The target is the Veg protein from Bacillota: MPDYNAIGEIKDSLEQCVGKKIKLKANGGRKKVIEKEGILENTYPSLFIIRVDESSFSQRFTFNYADVLTKTVELTLIDDKQWNLAAK

The starting binder is an antibody Fv: VH: EVQLVESGGGVVQPGRSLRLSCAASGFDFKLFNMHWVRQAPGKGLEWVAVIFFGDEIKYYADSVKGRFTISRDNSKSTLYLQMNNLRAEDTAVYYCARDPNVPIGGATQITYYFEYWGQGTLVTVSS VL: QSVLTQPPSVSAAPGQKVTISCSGSSSKFGGSGFSWYQQLPGTAPKLLIYDNSERPSGIPDRFSGSKSGTSATLGITGLQTGDEADYYCGTLDSSGLQMVFGGGTKLTVL

Here is the predicted structure of the unmutated complex.
Amino acid sequence: MPDYNAIGEIKDSLEQCVGKKIKLKANGGRKKVIEKEGILENTYPSLFIIRVDESSFSQRFTFNYADVLTKTVELTLIDDKQWNLAAK
Amino acid sequence: EVQLVESGGGVVQPGRSLRLSCAASGFDFKLFNMHWVRQAPGKGLEWVAVIFFGDEIKYYADSVKGRFTISRDNSKSTLYLQMNNLRAEDTAVYYCARDPNVPIGGATQITYYFEYWGQGTLVTVSS
Amino acid sequence: QSVLTQPPSVSAAPGQKVTISCSGSSSKFGGSGFSWYQQLPGTAPKLLIYDNSERPSGIPDRFSGSKSGTSATLGITGLQTGDEADYYCGTLDSSGLQMVFGGGTKLTVL
């Protein structure tokens, strides 16, 4: 049974990863799957933002922490470590 | 149905402050991103600021950054714009606008479009 | 800062078609969808098109939108005298955080 603190643990883990490069796989609505690489730009009380830089512009995506818990979004650190937060 | 009503405009001298309000009704205000957009007399539209639903995530146009503060009170379904150190170039009709980009799970790209607008309130900054 | 360029004016007779262009001056635009707004004289703007080509409920299909690269186009067919208005395009700037509007196009229906 998931702990009510599981969202808090995901939030704490993501806060430590602000500024790091990540790979995301997420549902984009209407049965569309989004696979992107980006930077975990900021965390906020209810959501976090990933910035995806293209050659001449940036896109930003918002996510709820619950989306990580339910594996609606799956995140992996790209650096030297494999971090799959959705596995928790 | 959906209504947005701005108030608080008026004539003020440069360097002074004004606070604009936008009363929202006909929808669940707390679930929506809200914006201010202005239009100087005889000129085009200029985006001013956004405040996101849920959290106090705020972004500003460069022309107002550091002088203007967007805020909301979800219990009163009201959006605010605190405008400090006003300049002549701030003279405009100020509209509040609703952005329907509400996350429903999964990735939501930040993008803005304004499906509902208020009638606007005029701010005139002159000596 | 980058500017979205629109023709200052266009005109056509009732029943005809017009297109209104909206182009970025550089490749800095194109990361976000374009939206289009109609502003009748003395009124607030009204959304016509979002996400390049989508119409909100209540907008007739004689209004259409498309995007190619960093340029967007609004099409209006079956022109009516009530279509006489200013038209604005908008999209996010290259940062992905700030909205930018075009300078507006005045449509005259002759």

The site centres on a target strand running from S58 to F63, along with the preceding S56 and F57 and a patch from Y44 to I49. Antibody residues are marked HC or LC for the heavy or light chain and numbered sequentially along each; unmarked residues belong to the target.

CDR-H3 pairs with the strand, backbone to backbone, through HC T108 and HC I110. CDR-H2 covers the Y44 patch with HC D55 and HC I57, while the light chain meets S56 to R60. All structures and outcomes here come from prediction rather than measurement.

## Round 1: HC Y59V/LC S27R

HC Y59, which grazes Y44 and I49, becomes valine, and LC S27, whose backbone hydrogen-bonds to S56, becomes arginine. Computed binding goes down, and the starting design stays.

The valine makes no lasting contact, and the arginine only brushes S56. HC E56 also takes over several contacts from HC D55. Either edit could be responsible for the decline.

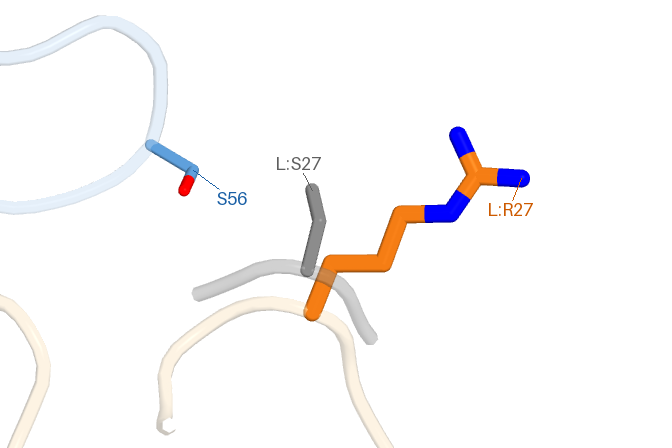
LC S27R beside target S56, with the old side chain in gray, the new one in orange and the target in blue. Each close-up shows one of several predicted models, with close polar atoms joined by dashes; the text follows the consensus of the predictions, so the two can differ.

## Round 2: LC S94L

Leucine replaces a CDR-L3 serine that rests against F57 and pairs its backbone with S58. The variant is predicted to bind far worse and is dropped.

No reliable pose emerges, so the new contacts are unknown. A branched side chain may not fit where the backbones come so close.

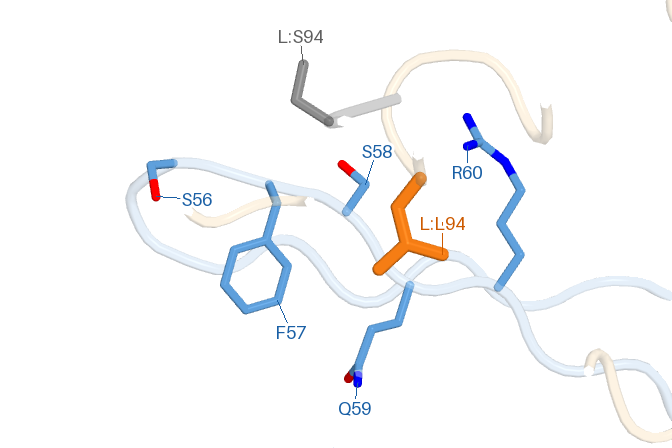
LC S94L laid onto the earlier design's pose, with target S56 to R60.

## Round 3: HC T108L

This threonine, here changed to leucine, pairs with the backbone of T62 and makes a further hydrogen bond to that residue. The modelled interface deteriorates, so threonine stays.

Leucine keeps the pairing but loses the additional bond, and a new contact between HC F53 and L47 does not compensate. Threonine's beta-branched shape favors extended backbones and may align this segment better.

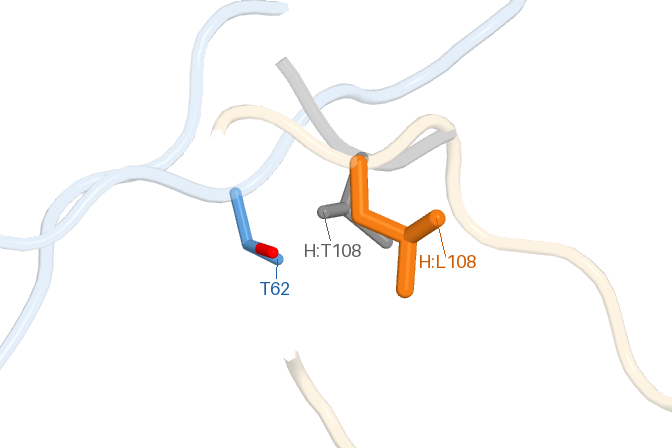
HC T108L with target T62.

## Round 4: LC G31A

The edit adds a methyl group to a CDR-L1 glycine whose backbone hydrogen-bonds to Q59. By the model, the result is less likely to bind, and it is set aside.

The pose is too uncertain to read contacts from. The loop may need a backbone conformation that glycine adopts more easily than other residues.

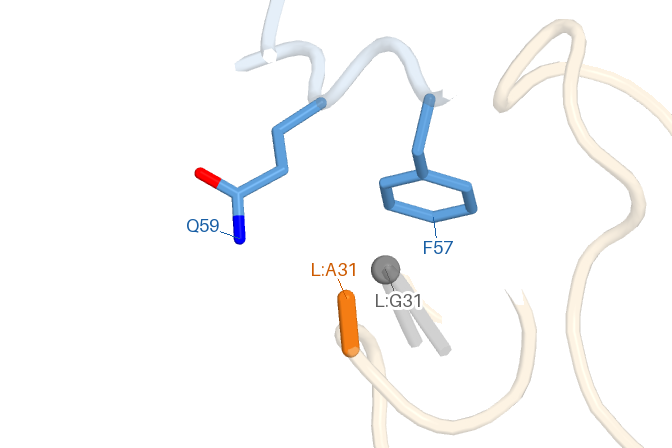
LC G31A with target F57 and Q59.

## Round 5: HC I57Y/G106I

HC I57 lies against Y44 and L47, while HC G106 lightly touches N27, T62, F63, D67 and T72. With both enlarged, the design is expected to be a weaker binder, and neither edit is kept.

The tyrosine trades L47 for I49, and the isoleucine reaches G28 and G29. HC F52 and HC F53 gain contacts, but HC D55 loses its packing with Y44 and P45 and its bond to L47. That disturbance may outweigh the gains, though it cannot be assigned to one edit.

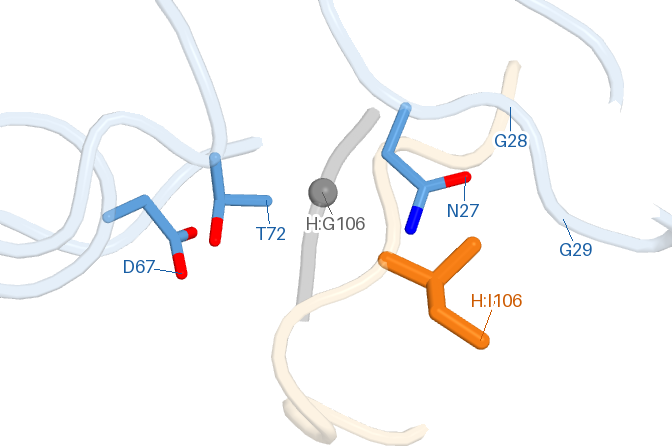
HC G106I with target N27, G28, G29, D67 and T72.

## Round 6: HC G105P

Proline replaces a CDR-H3 glycine that only skims N27 and D67. Computed binding goes up, making this the best design so far.

The proline has just glancing contact with D67 and T72, so packing does not explain the gain. Its ring restricts the backbone and may hold the loop in a shape suited to the target strand.

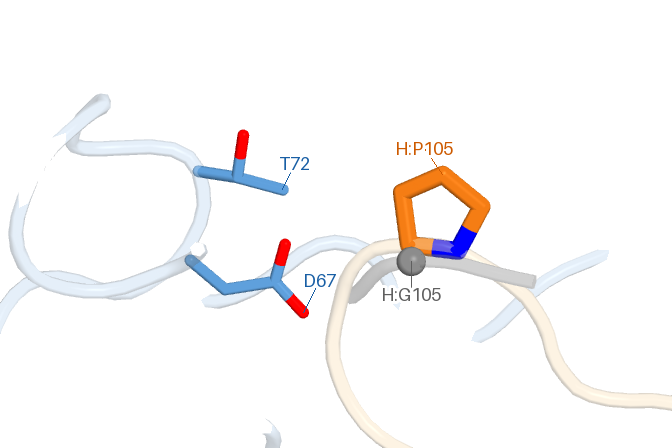
HC G105P with target D67 and T72.

## Round 7: LC G30V

On the design carrying HC G105P, valine replaces a glycine at the edge of F57. The variant is predicted to bind worse and is discarded.

Valine does settle against F57, but HC D55 loses its bond to the L47 backbone and HC Q109 comes away from Q59. Added bulk here may shift the antibody enough to loosen the heavy chain's fit.

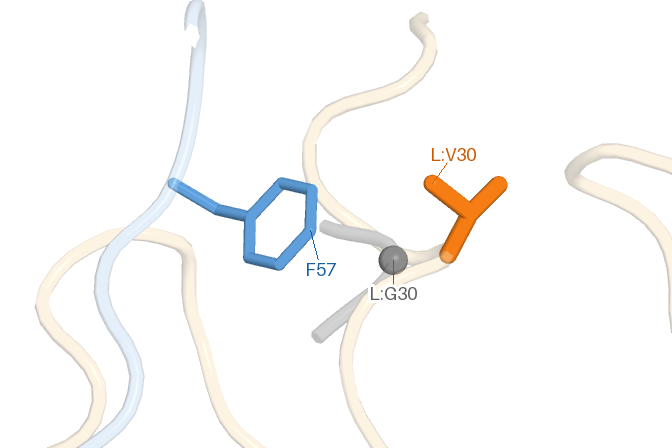
LC G30V with target F57.

## Round 8: HC D55L

HC D55 nestles against Y44, P45 and S46, hydrogen-bonding to the S46 side chain and the backbones of S46 and L47. With leucine in its place, the modelled interface deteriorates sharply, and aspartate stays.

The model finds no dependable pose. Leucine is similar in shape, but its side chain cannot accept hydrogen bonds, which suggests that the carboxylate anchors CDR-H2.

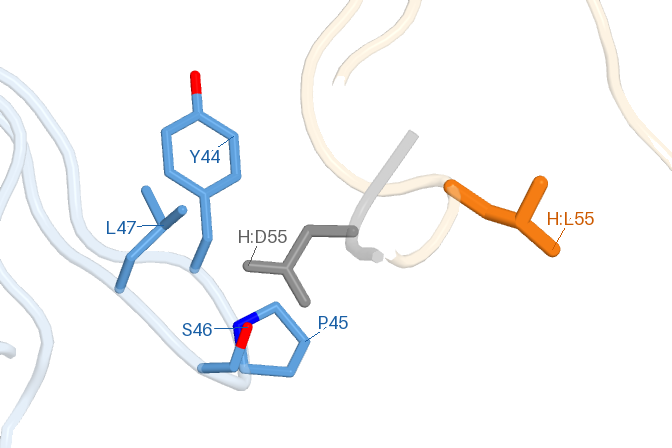
HC D55L with target Y44, P45, S46 and L47.

## Round 9: LC G30Y/L97E

LC G30, in faint contact with F57, becomes tyrosine, and LC L97, which leans on R60, becomes glutamate. The model rates the pair far less likely to bind, and both are dropped.

The tyrosine finds no stable partner. The glutamate keeps the R60 contact and forms a salt bridge, but also sits near the negatively charged E41. HC I57 gains I49, while HC D55 loses Y44, and HC Q109 and LC G31 lose their hold on Q59. Charge repulsion, bulk in CDR-L1 or both could be to blame.

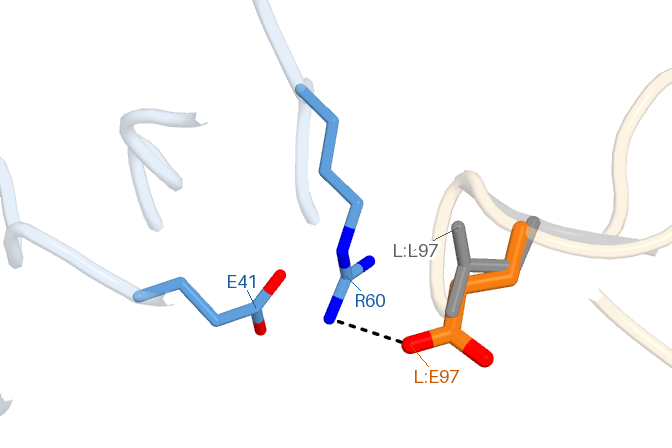
LC L97E with target E41 and R60.

## Round 10: HC I110V

This edit trims a carbon from an isoleucine that pairs with the R60 backbone and packs against R60 and T62. Computed binding falls, so isoleucine remains.

Valine preserves the R60 interactions but no longer packs against T62. HC Q109 also loses Q59, although HC F53 gains L47. Isoleucine's extra reach probably matters for spanning R60 and T62, neighbors on one face of the strand.

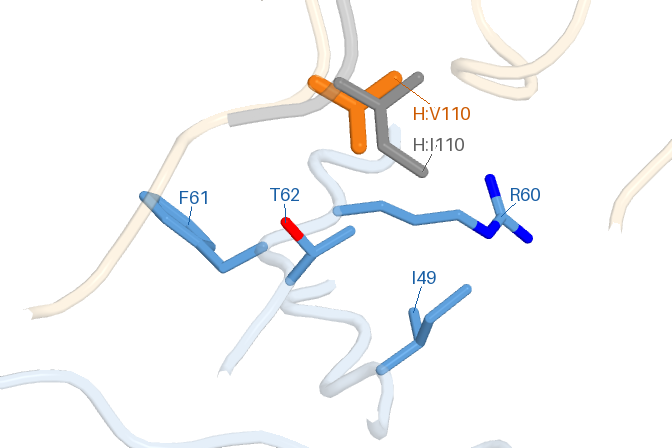
HC I110V with target I49, R60, F61 and T62.

## Round 11: HC I104N

Asparagine replaces a CDR-H3 isoleucine that has no consistent contact with the target. The modelled interface improves, and the edit joins HC G105P in the best design so far.

The asparagine only brushes N64 and D67, too little to explain the result. A polar amide may suit these polar surroundings better than a hydrophobic group with no partner.

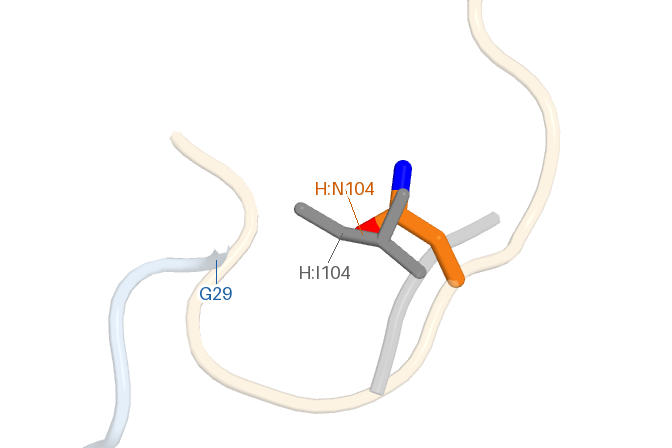
HC I104N with target G29.

## Round 12: HC I57W

The isoleucine resting on Y44 and L47 now changes alone, to tryptophan. This is expected to be a weaker binder and is not carried forward.

Like tyrosine in round 5, tryptophan keeps Y44 and exchanges L47 for I49, while HC F53 picks up L47. The shared pattern suggests that a compact aliphatic side chain fits this patch better than an aromatic ring.

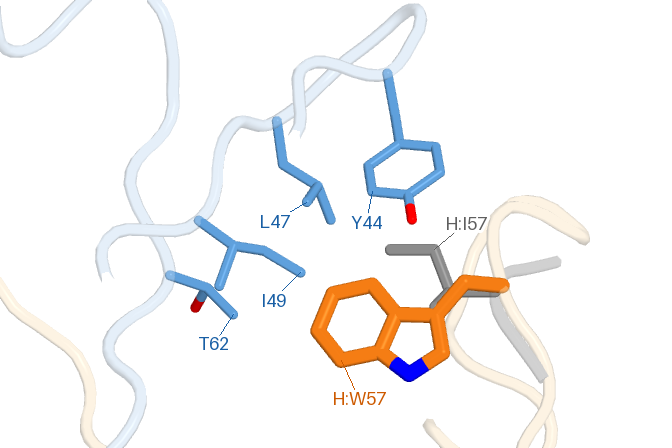
HC I57W with target Y44, L47, I49 and T62.

## Round 13: LC G31E

Glutamate replaces the glycine whose backbone bonds to Q59. Computed binding drops steeply, and glycine stays.

The glutamate makes its own hydrogen bond to Q59 and lies against F57, as does LC K28. HC F53 gains L47, but HC Q109 loses Q59. Since alanine also fares poorly, the likely requirement is glycine's small size or backbone freedom.

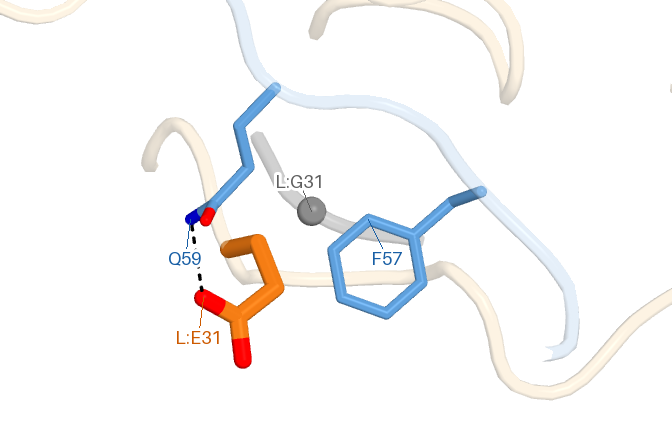
LC G31E with target F57 and Q59.

## Round 14: HC E56D/Q109L

HC E56 has no persistent target contact, while HC Q109 lies across Q59 and F61. The edited design is predicted to bind better and becomes the best design so far.

HC D56 still has no regular partner, and HC L109 covers the same residues as the glutamine did. Leucine is plausibly a better match for the hydrophobic F61 ring, but neither edit is tested alone, so the credit cannot be divided.

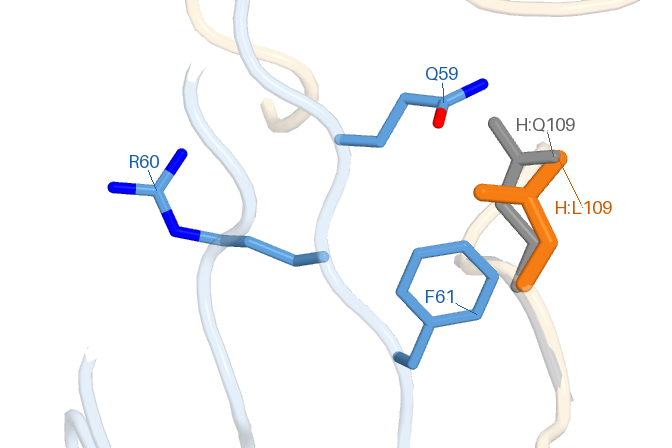
HC Q109L with target Q59, R60 and F61.

## Round 15: HC A107I/LC S27D

HC A107, by now resting on F61 and F63, becomes isoleucine, and LC S27, bonded through its backbone to S56, becomes aspartate. A much weaker binder is expected, and neither edit is kept.

The isoleucine adds contacts with A26 and I34, while the aspartate loses the S56 bond, as arginine did in round 1. That loss, crowding around the isoleucine or both may account for the decline.

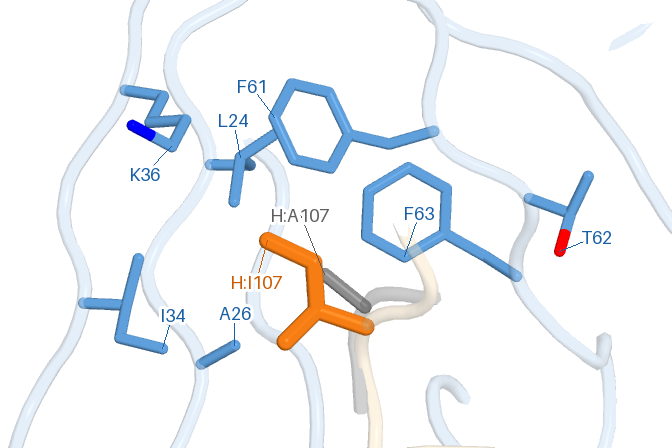
HC A107I with target A26, I34, F61, F63 and nearby residues.

## The resulting design

The best design overall carries HC E56D/I104N/G105P/Q109L and is predicted to bind far better than the start: VH: EVQLVESGGGVVQPGRSLRLSCAASGFDFKLFNMHWVRQAPGKGLEWVAVIFFGDDIKYYADSVKGRFTISRDNSKSTLYLQMNNLRAEDTAVYYCARDPNVPNPGATLITYYFEYWGQGTLVTVSS VL: QSVLTQPPSVSAAPGQKVTISCSGSSSKFGGSGFSWYQQLPGTAPKLLIYDNSERPSGIPDRFSGSKSGTSATLGITGLQTGDEADYYCGTLDSSGLQMVFGGGTKLTVL

Its interface is confidently modelled and retains nearly all the starting contacts. HC A107 now also meets F63, and the HC G106 backbone bonds to D67, while HC T108 keeps only its backbone pairing with T62.

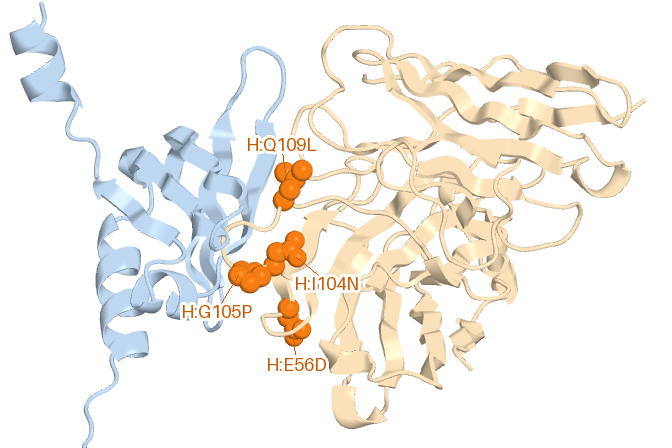
The final complex, with the target in pale blue, the binder in pale orange and side chains that differ from the start as orange spheres.

## What this target wants

The predictions favor backbone pairing along the target strand, with LC S94 at S58, HC I110 at R60 and HC T108 at T62. They prefer a small side chain at LC 94, isoleucine's reach at HC 110 and threonine over leucine at HC 108. At the Y44 patch, they favor a hydrogen-bonding aspartate at HC 55 and a compact hydrophobic residue at HC 57.

The modelled gains come from a polar residue at HC 104, proline at HC 105, and leucine at HC 109 together with aspartate at HC 56.

The model favors leaving LC G30 and LC G31 as glycines and avoiding aromatic rings at HC 57. Paired edits argue more tentatively against charge at LC 27, an acid near E41 and bulk at HC 106 or HC 107. Throughout, new contacts tend not to help predicted binding when they displace existing hydrogen bonds.